Scientist: The target is a bacterial transcriptional regulator of the ArsR family, and the binder is a 92-residue minibinder.

Target sequence: MPLFIALGDEMRLNIIEILSHAAQNGKRNGLNVNEITSQVSLSRPAISHHLKILKDSGLVKVQESGTSNYYRLTLKESTQRLMKLGFMVEDVLSPE

Starting design: PSHQEVLDSFEPIILQAIKDYKQARKDIRAAKLGEKALRREAKKFLLFVTKNMNRAADALAAGPEASSIEVKVDIIVLRNFARKFKRKAAAQ

The two are predicted to dock like this:
Amino acid sequence: MPLFIALGDEMRLNIIEILSHAAQNGKRNGLNVNEITSQVSLSRPAISHHLKILKDSGLVKVQESGTSNYYRLTLKESTQRLMKLGFMVEDVLSPE
Amino acid sequence: PSHQEVLDSFEPIILQAIKDYKQARKDIRAAKLGEKALRREAKKFLLFVTKNMNRAADALAAGPEASSIEVKVDIIVLRNFARKFKRKAAAQ
């Protein structure tokens, strides 16, 4: 899966943002599908589809923990810095 | 300039733009200048960010590390955000 295609969808960028915020908040092993789904307005199967694309592109890693699969970013530090800046721009633009 | 140098020079430009936009938004609201003034300021901010994200991507693409996967990923990220913010600026 080419990186251009994996990064070319707004919902996949949103999932990356969710995982990035989780990592900054001490969730080093990432989030399970339920935790990700609770933060977006897509169905669980749609989220699983996006996570598979991110996993197959090498942007996300899956780790089994207990009865759940956890998804975490495998992005390099430089990329995480850029993502954080982009999300900060989006955050300041939020209405209300 | 190197990959690190581009990122180190780029990051504070965006952080300062965010800080300046927050202050401008607060000032416009305190002066009760209305929604048109807020939208104009948001558009200015978004176009500035777009320009600088594309400048950083151009610098990485022209730099000595452009063939590395890490730099290619960072260029894609910068271009994707720049495109998104340009669309948001046009929608103001």

Where does the binder sit?

Colleague: Mainly along the target's C-terminal helix, covering hydrophobic L82, L85, V89, V92 and L93, with polar contacts at S78, T79, R81 and E90. All structures and outcomes here are computed, and none is a measurement.

Scientist: The first substitution is L7→V in binder helix 1, where leucine rests against target S78 and L82. What happens?

Colleague: Predicted affinity is essentially unchanged, so the starting design remains the current lead. Valine only grazes target S78, R81 and L82, suggesting that leucine's extra reach matters little.

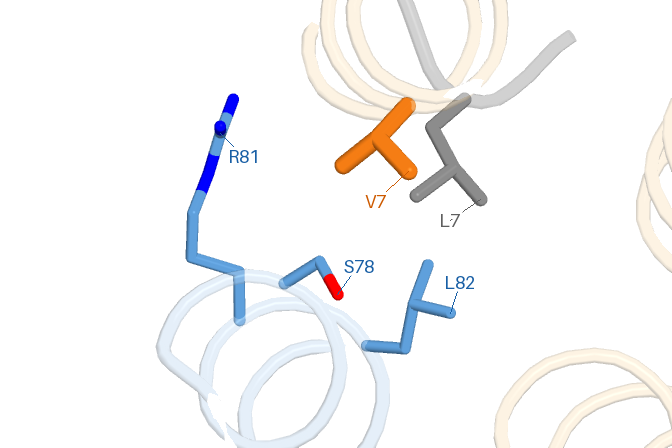
Binder L7→V beside target S78, R81 and L82, with the old side chain gray, the new one orange and target residues blue. The close-ups each come from a single predicted structure, whose polar contacts are dashed; the text goes by what most predictions agree on, which may be fewer bonds.

Scientist: Next come Q4→Y and L15→M in helix 1, with L46→A in helix 2. Q4 grazes target R81, L15 contacts L85 and M88, and L46 contacts L93.

Colleague: The score is level, and none is kept. The tyrosine hydrogen-bonds to the backbone of target S78, while methionine and alanine retain their predecessors' partners. Small gains and losses may cancel.

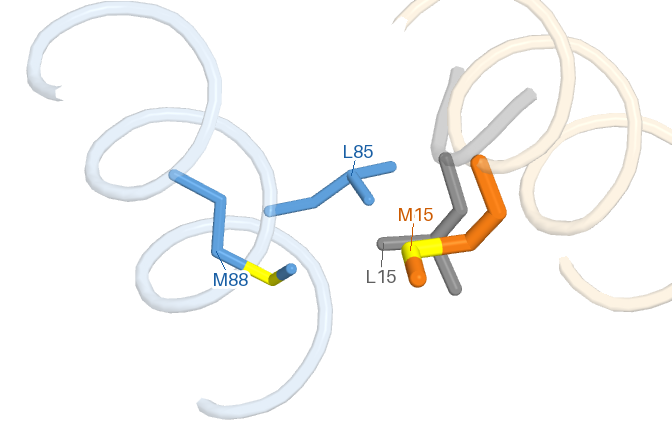
Binder L15→M with target L85 and M88.

Scientist: What about Y21→V in helix 1, plus V73→E and F81→M in helix 3? Y21 covers target V92 and L93, V73 touches L3, and F81 lies on M83, G86 and F87.

Colleague: Predicted binding holds steady, and the current lead stays. The valine retains target V92, the glutamate pairs with K76, and the methionine shifts to L82. The new salt bridge may offset lost aromatic packing.

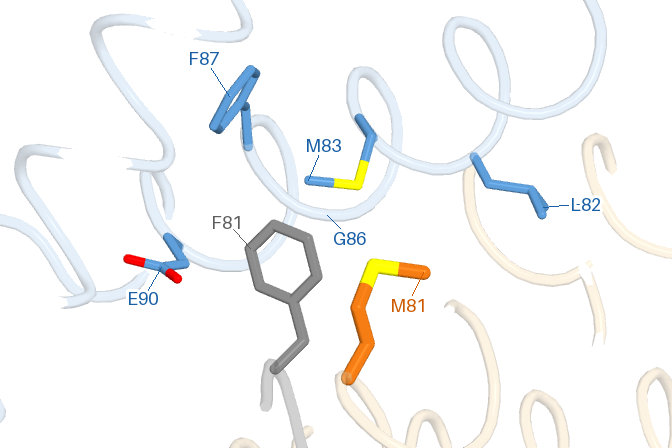
Binder F81→M among target L82, M83, G86, F87 and E90.

Scientist: Now F10→W, Y21→F and V73→N. F10, in helix 1, lies against target L82 and L85; Y21 meets V92 and L93, and V73 meets L3.

Colleague: They tie with the current lead by the score and are dropped. Both new aromatics keep the same partners, while asparagine makes no lasting contact. Position 73's grip on target L3 seems dispensable.

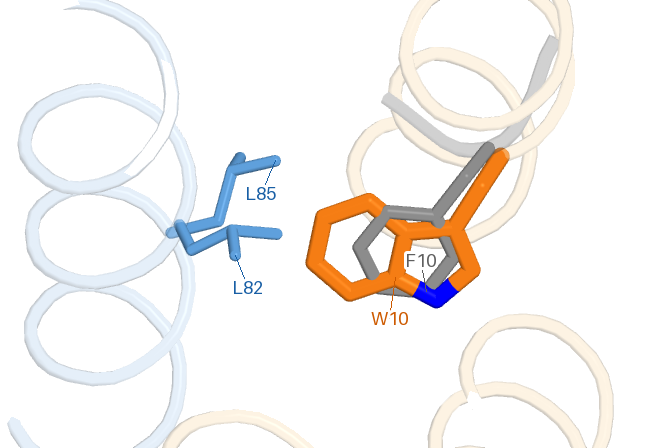
Binder F10→W against target L82 and L85.

Scientist: And F10→V alone, replacing the ring on target L82 and L85?

Colleague: Predicted affinity barely moves, so F10 stays. Valine loses steady contact with the target, but neighboring binder residues also cover those leucines, which probably makes the ring redundant.

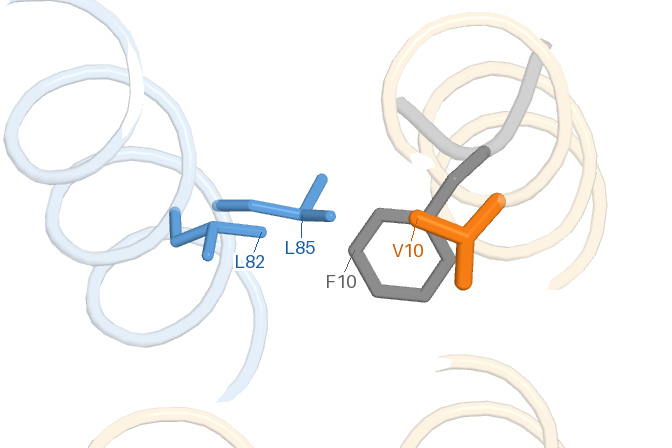
Binder F10→V near target L82 and L85.

Scientist: The next step combines R25→V, D74→H and F81→V. R25, in helix 1, hydrogen-bonds to target V92's backbone. D74, in helix 3, hydrogen-bonds to S78 and T79 and touches L82. F81 covers M83, G86 and F87.

Colleague: This is predicted to weaken binding greatly, and is discarded. No reliable pose emerges, so there are no contacts to read. Losing hydrogen bonds and a large hydrophobic side chain together could explain it, but no single substitution can be blamed.

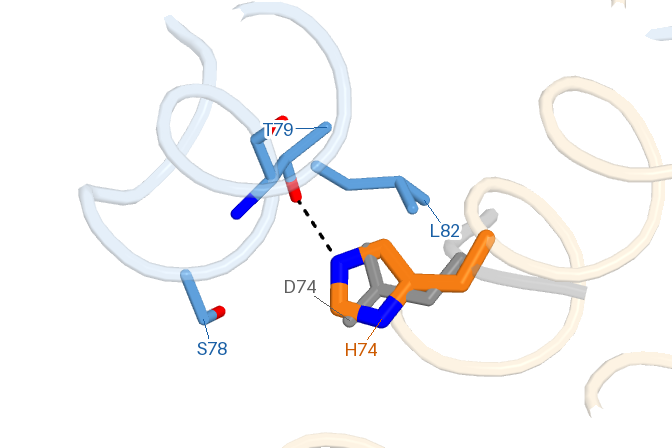
Binder D74→H with target S78, T79 and L82.

Scientist: How does E11→L fare? This helix 1 glutamate forms a salt bridge with target R81 and touches L85.

Colleague: It is neutral by the score and is not adopted. Leucine keeps the contact with target L85 but cannot form the bridge. Binder D8 still pairs with target R81, perhaps making the loss affordable.

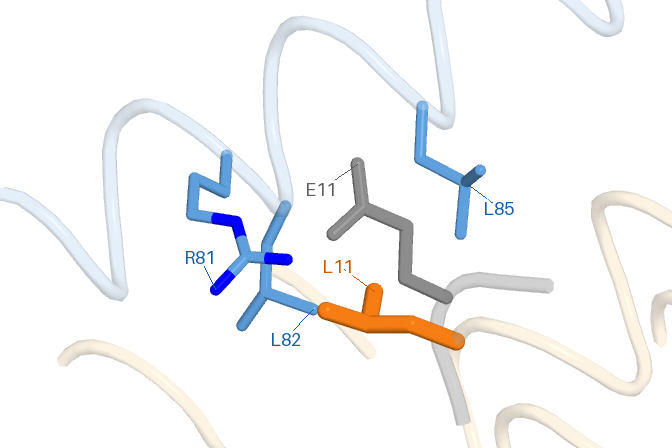
Binder E11→L beside target R81, L82 and L85.

Scientist: What if F10→K puts a charge where the ring meets target L82 and L85?

Colleague: Predicted affinity is about the same, and the current lead stands. Lysine finds no stable partner on the target. Its flexible chain can plausibly turn toward solvent, as expected at a peripheral position.

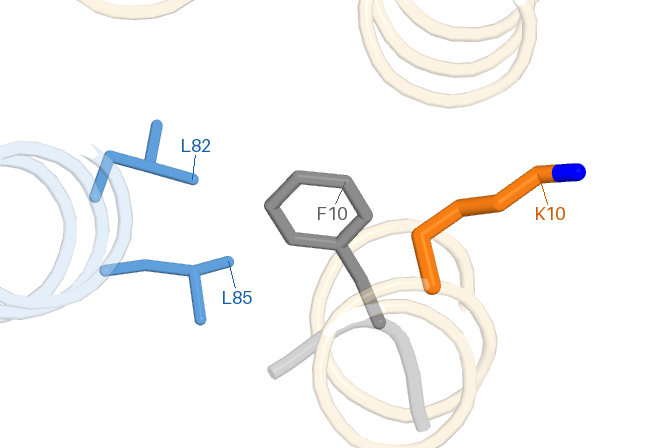
Binder F10→K near target L82 and L85.

Scientist: Then F81→Y, adding a hydroxyl to the ring that lies on target M83, G86 and F87?

Colleague: Predicted affinity increases greatly, and this becomes the current lead. Tyrosine still contacts target M83 and G86, trades F87 for Q24, and hydrogen-bonds to M83's backbone. Binder I69, V73 and I76 leave target L3, with I69 moving to L59, and binder R25 pairs with target E96. The hydroxyl probably anchors the ring and favors a different seating of helix 3.

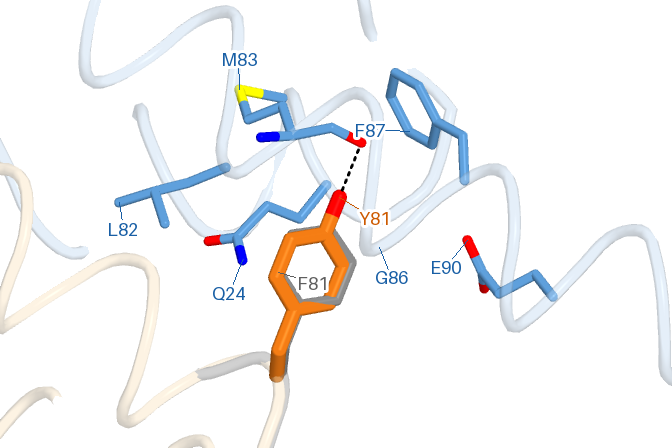
Binder F81→Y, superimposed, among target Q24, L82, M83, G86, F87 and E90.

Scientist: Next are Y81→P, K84→R and F85→M, all in helix 3. Y81 has the contacts just described. K84 hydrogen-bonds to target Q24's backbone and N25, and pairs with E90. F85 covers G86, V89 and E90.

Colleague: The variant is far inferior by the score and is set aside. The pose shifts, proline loses steady contact, arginine keeps only target E90, and methionine only V89. Proline removes the ring and tends to disrupt helices, making it a likely contributor, though the others may share the cost.

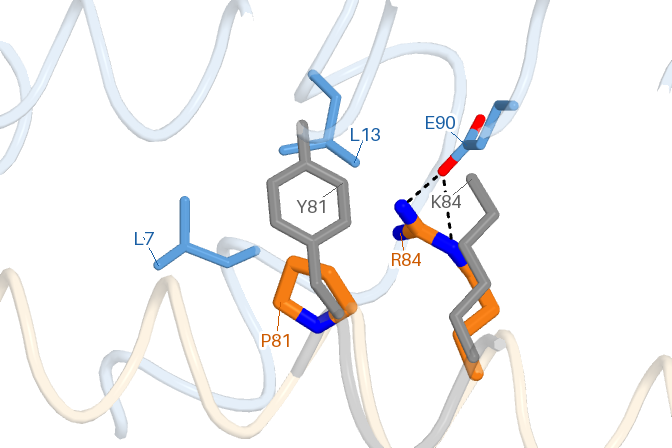
Binder Y81→P and K84→R, superimposed, with target L7, L13 and E90.

Scientist: What about S2→T, S68→D and E70→Q? Both serines sit in loops with no steady target contact, and E70, in helix 3, touches target K76.

Colleague: Together they are predicted to strengthen binding, and all carry forward into the current lead. T2 and D68 also lack steady contacts, Q70 still touches target K76, and binder V77 gains target L82. These contacts hardly explain the gain. Aspartate might stabilize the start of helix 3, but no substitution is isolated.

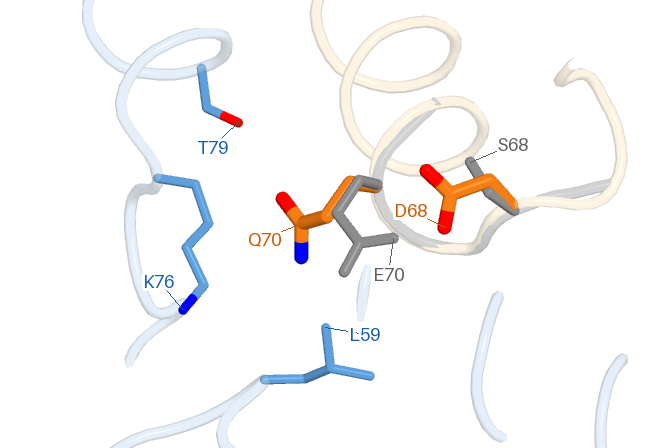
Binder E70→Q and S68→D with target L59, K76 and T79.

Scientist: Now Y21→H, R25→D and D74→N. Y21 covers target V92 and L93, R25 bonds to V92's backbone and E96, and D74 to S78 and T79.

Colleague: Predicted affinity decreases sharply, so none is kept. Histidine retains only target V92, aspartate loses contact, and asparagine preserves the hydrogen bonds. Helix 3 also loses its links to target L59, E17 and Q24 through binder I69, I76 and V77. Repulsion between D25 and target E96, or the lost charge at 74, could contribute.

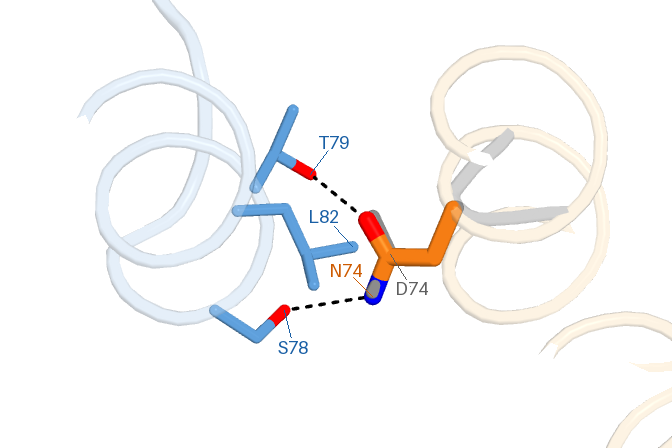
Binder D74→N, superimposed, with target S78, T79 and L82.

Scientist: Consider R40→K, Q70→E and Y81→F. R40, in helix 2, has no steady target contact, Q70 touches target K76, and Y81 bonds to M83's backbone beside Q24.

Colleague: By the score this is much inferior, and the current lead stays. K40 makes no lasting contact, and E70 gains a salt bridge with target K76. Phenylalanine returns to target F87 without the hydrogen bond, and the same helix 3 links disappear. Since adding the hydroxyl alone has a large predicted benefit, its removal is the likeliest cause.

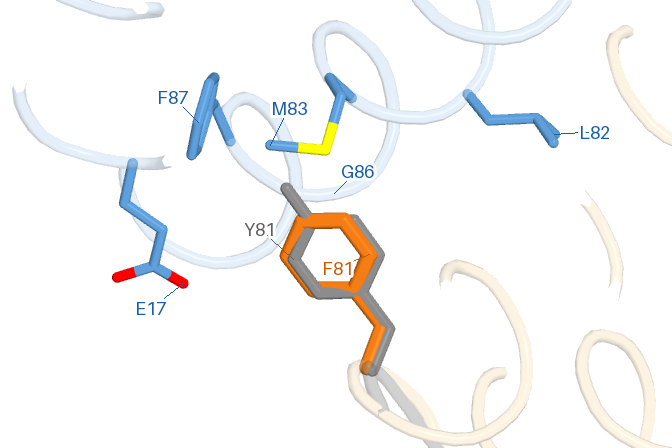
Binder Y81→F, superimposed, with target E17, L82, M83, G86 and F87.

Scientist: And L15→I, D74→E and N80→S? L15 contacts target L85 and M88, D74 bonds to S78 and T79, and N80, in helix 3, hydrogen-bonds to Q24.

Colleague: The combination is predicted to weaken binding considerably and is dropped. Isoleucine loses target M88, glutamate keeps the hydrogen bonds, and serine loses Q24, merely grazing target L7. Helix 3 moves back toward target L3. The longer acid or the missing Q24 bond may unseat it, even with Y81 present.

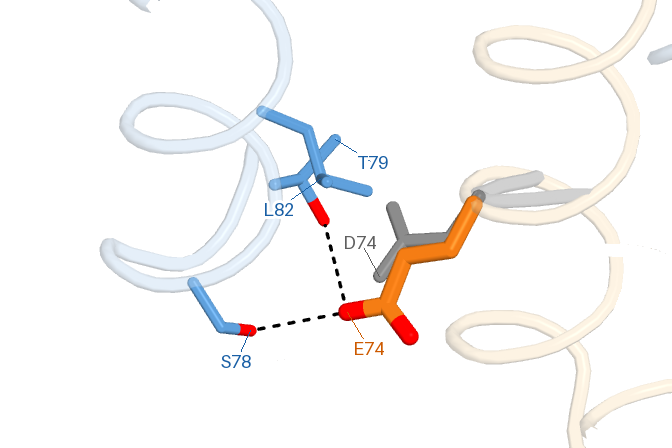
Binder D74→E, superimposed, beside target S78, T79 and L82.

Scientist: What does F45→M do alone? This helix 2 ring covers target V89, V92 and L93.

Colleague: Predicted affinity decreases steeply, so F45 stays. The variant has no dependable pose. I infer that flexible methionine cannot replace a broad, rigid ring on this hydrophobic patch; the ring may also support the binder's own fold.

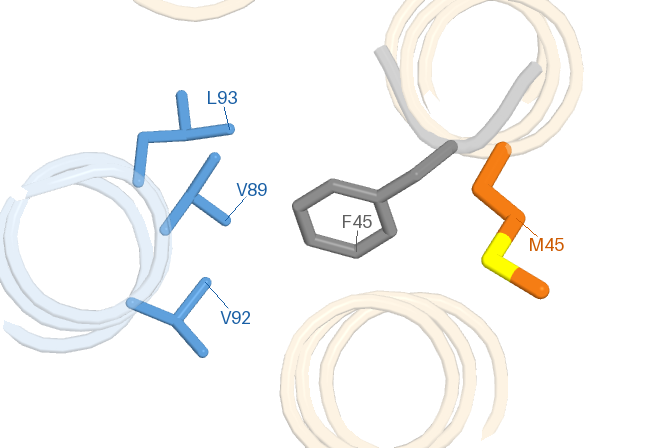
Binder F45→M, laid onto the current lead's pose, with target V89, V92 and L93.

Scientist: Next, D8→A in helix 1, with V73→F and L78→T in helix 3. D8 pairs with target R81, V73 grazes I16, L73 and T79, and L78 contacts L82.

Colleague: This is far inferior by the score, and none is adopted. Alanine loses the salt bridge and threonine only brushes target L82. Phenylalanine reaches target L3, L7, L59, L75 and T79, yet the helix 3 links to L59, E17 and Q24 are lost. Its bulk may displace the helix, though the other losses could matter as much.

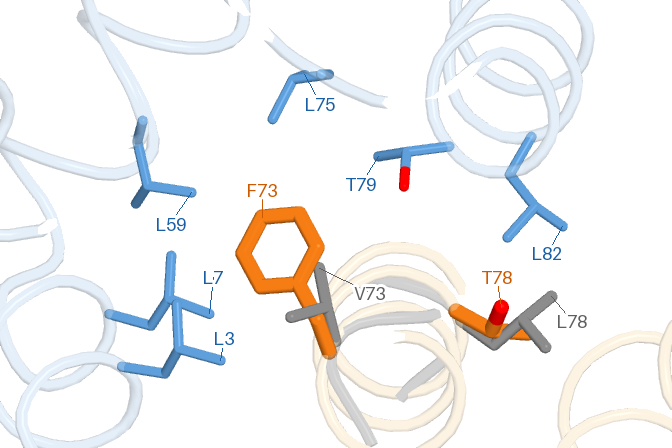
Binder V73→F and L78→T, superimposed, with target L3, L7, L59, L75, T79 and L82.

Scientist: How about R25→V alone, replacing the arginine that bonds to target V92's backbone and E96?

Colleague: Predicted affinity is practically unchanged, and R25 stays. Valine makes no steady contact, so those bonds seem expendable, perhaps because they are exposed to water. This points toward D74→H or F81→V in the earlier combination, although that step starts from a different design.

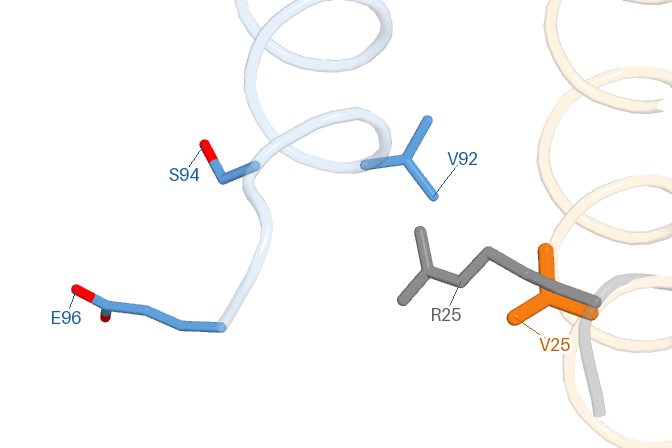
Binder R25→V near target V92, S94 and E96.

Scientist: Then F10→L, D68→S and Y81→F? F10 lies on target L82 and L85, D68 has no steady contact, and Y81 bonds to M83's backbone.

Colleague: They are predicted to weaken binding greatly and are discarded. Leucine grazes target L82, serine makes no lasting contact, and phenylalanine again trades Q24 and the hydrogen bond for F87. The helix 3 links vanish too. Given position 10's earlier tolerance, the missing hydroxyl is the main suspect, though D68→S may contribute.

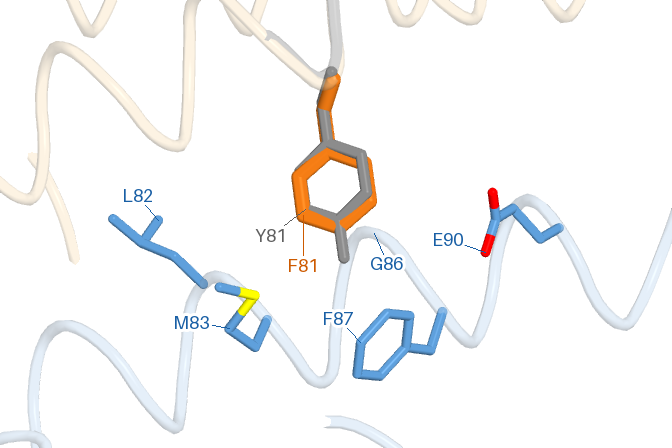
Binder Y81→F, superimposed, among target L82, M83, G86, F87 and E90.

Scientist: Which design is best overall?

Colleague: The one carrying F81→Y, S2→T, S68→D and E70→Q, which is far superior to the start by the score.

Final design: PTHQEVLDSFEPIILQAIKDYKQARKDIRAAKLGEKALRREAKKFLLFVTKNMNRAADALAAGPEASDIQVKVDIIVLRNYARKFKRKAAAQ

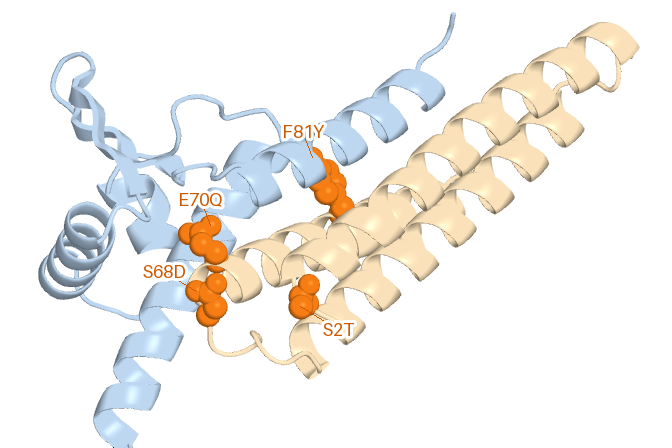
The final complex, with the target pale blue, the binder pale orange and side chains that differ from the start as orange spheres.

Scientist: So what does this target want from a binder?

Colleague: The predictions favor hydrophobic coverage of its C-terminal helix, especially binder F45's ring on target V89, V92 and L93. They also favor tyrosine at binder 81, which combines packing with a hydrogen bond to target M83's backbone.

In the best models, helix 3 reaches target L59, E17 and Q24. Binder D74 on target S78 and T79, N80 on Q24, and K84 and F85 around E90 look worth keeping, as does the T2, D68 and Q70 set, though that evidence comes from combined substitutions. Binder positions 7, 10, 11 and 25 tolerate the single substitutions tried.

The predictions argue against removing Y81's hydroxyl or replacing F45 with methionine and, less certainly, against proline in helix 3, bulk at 73 or an acid at 25. Extra contacts do not appear to pay when helix 3 loses its seating.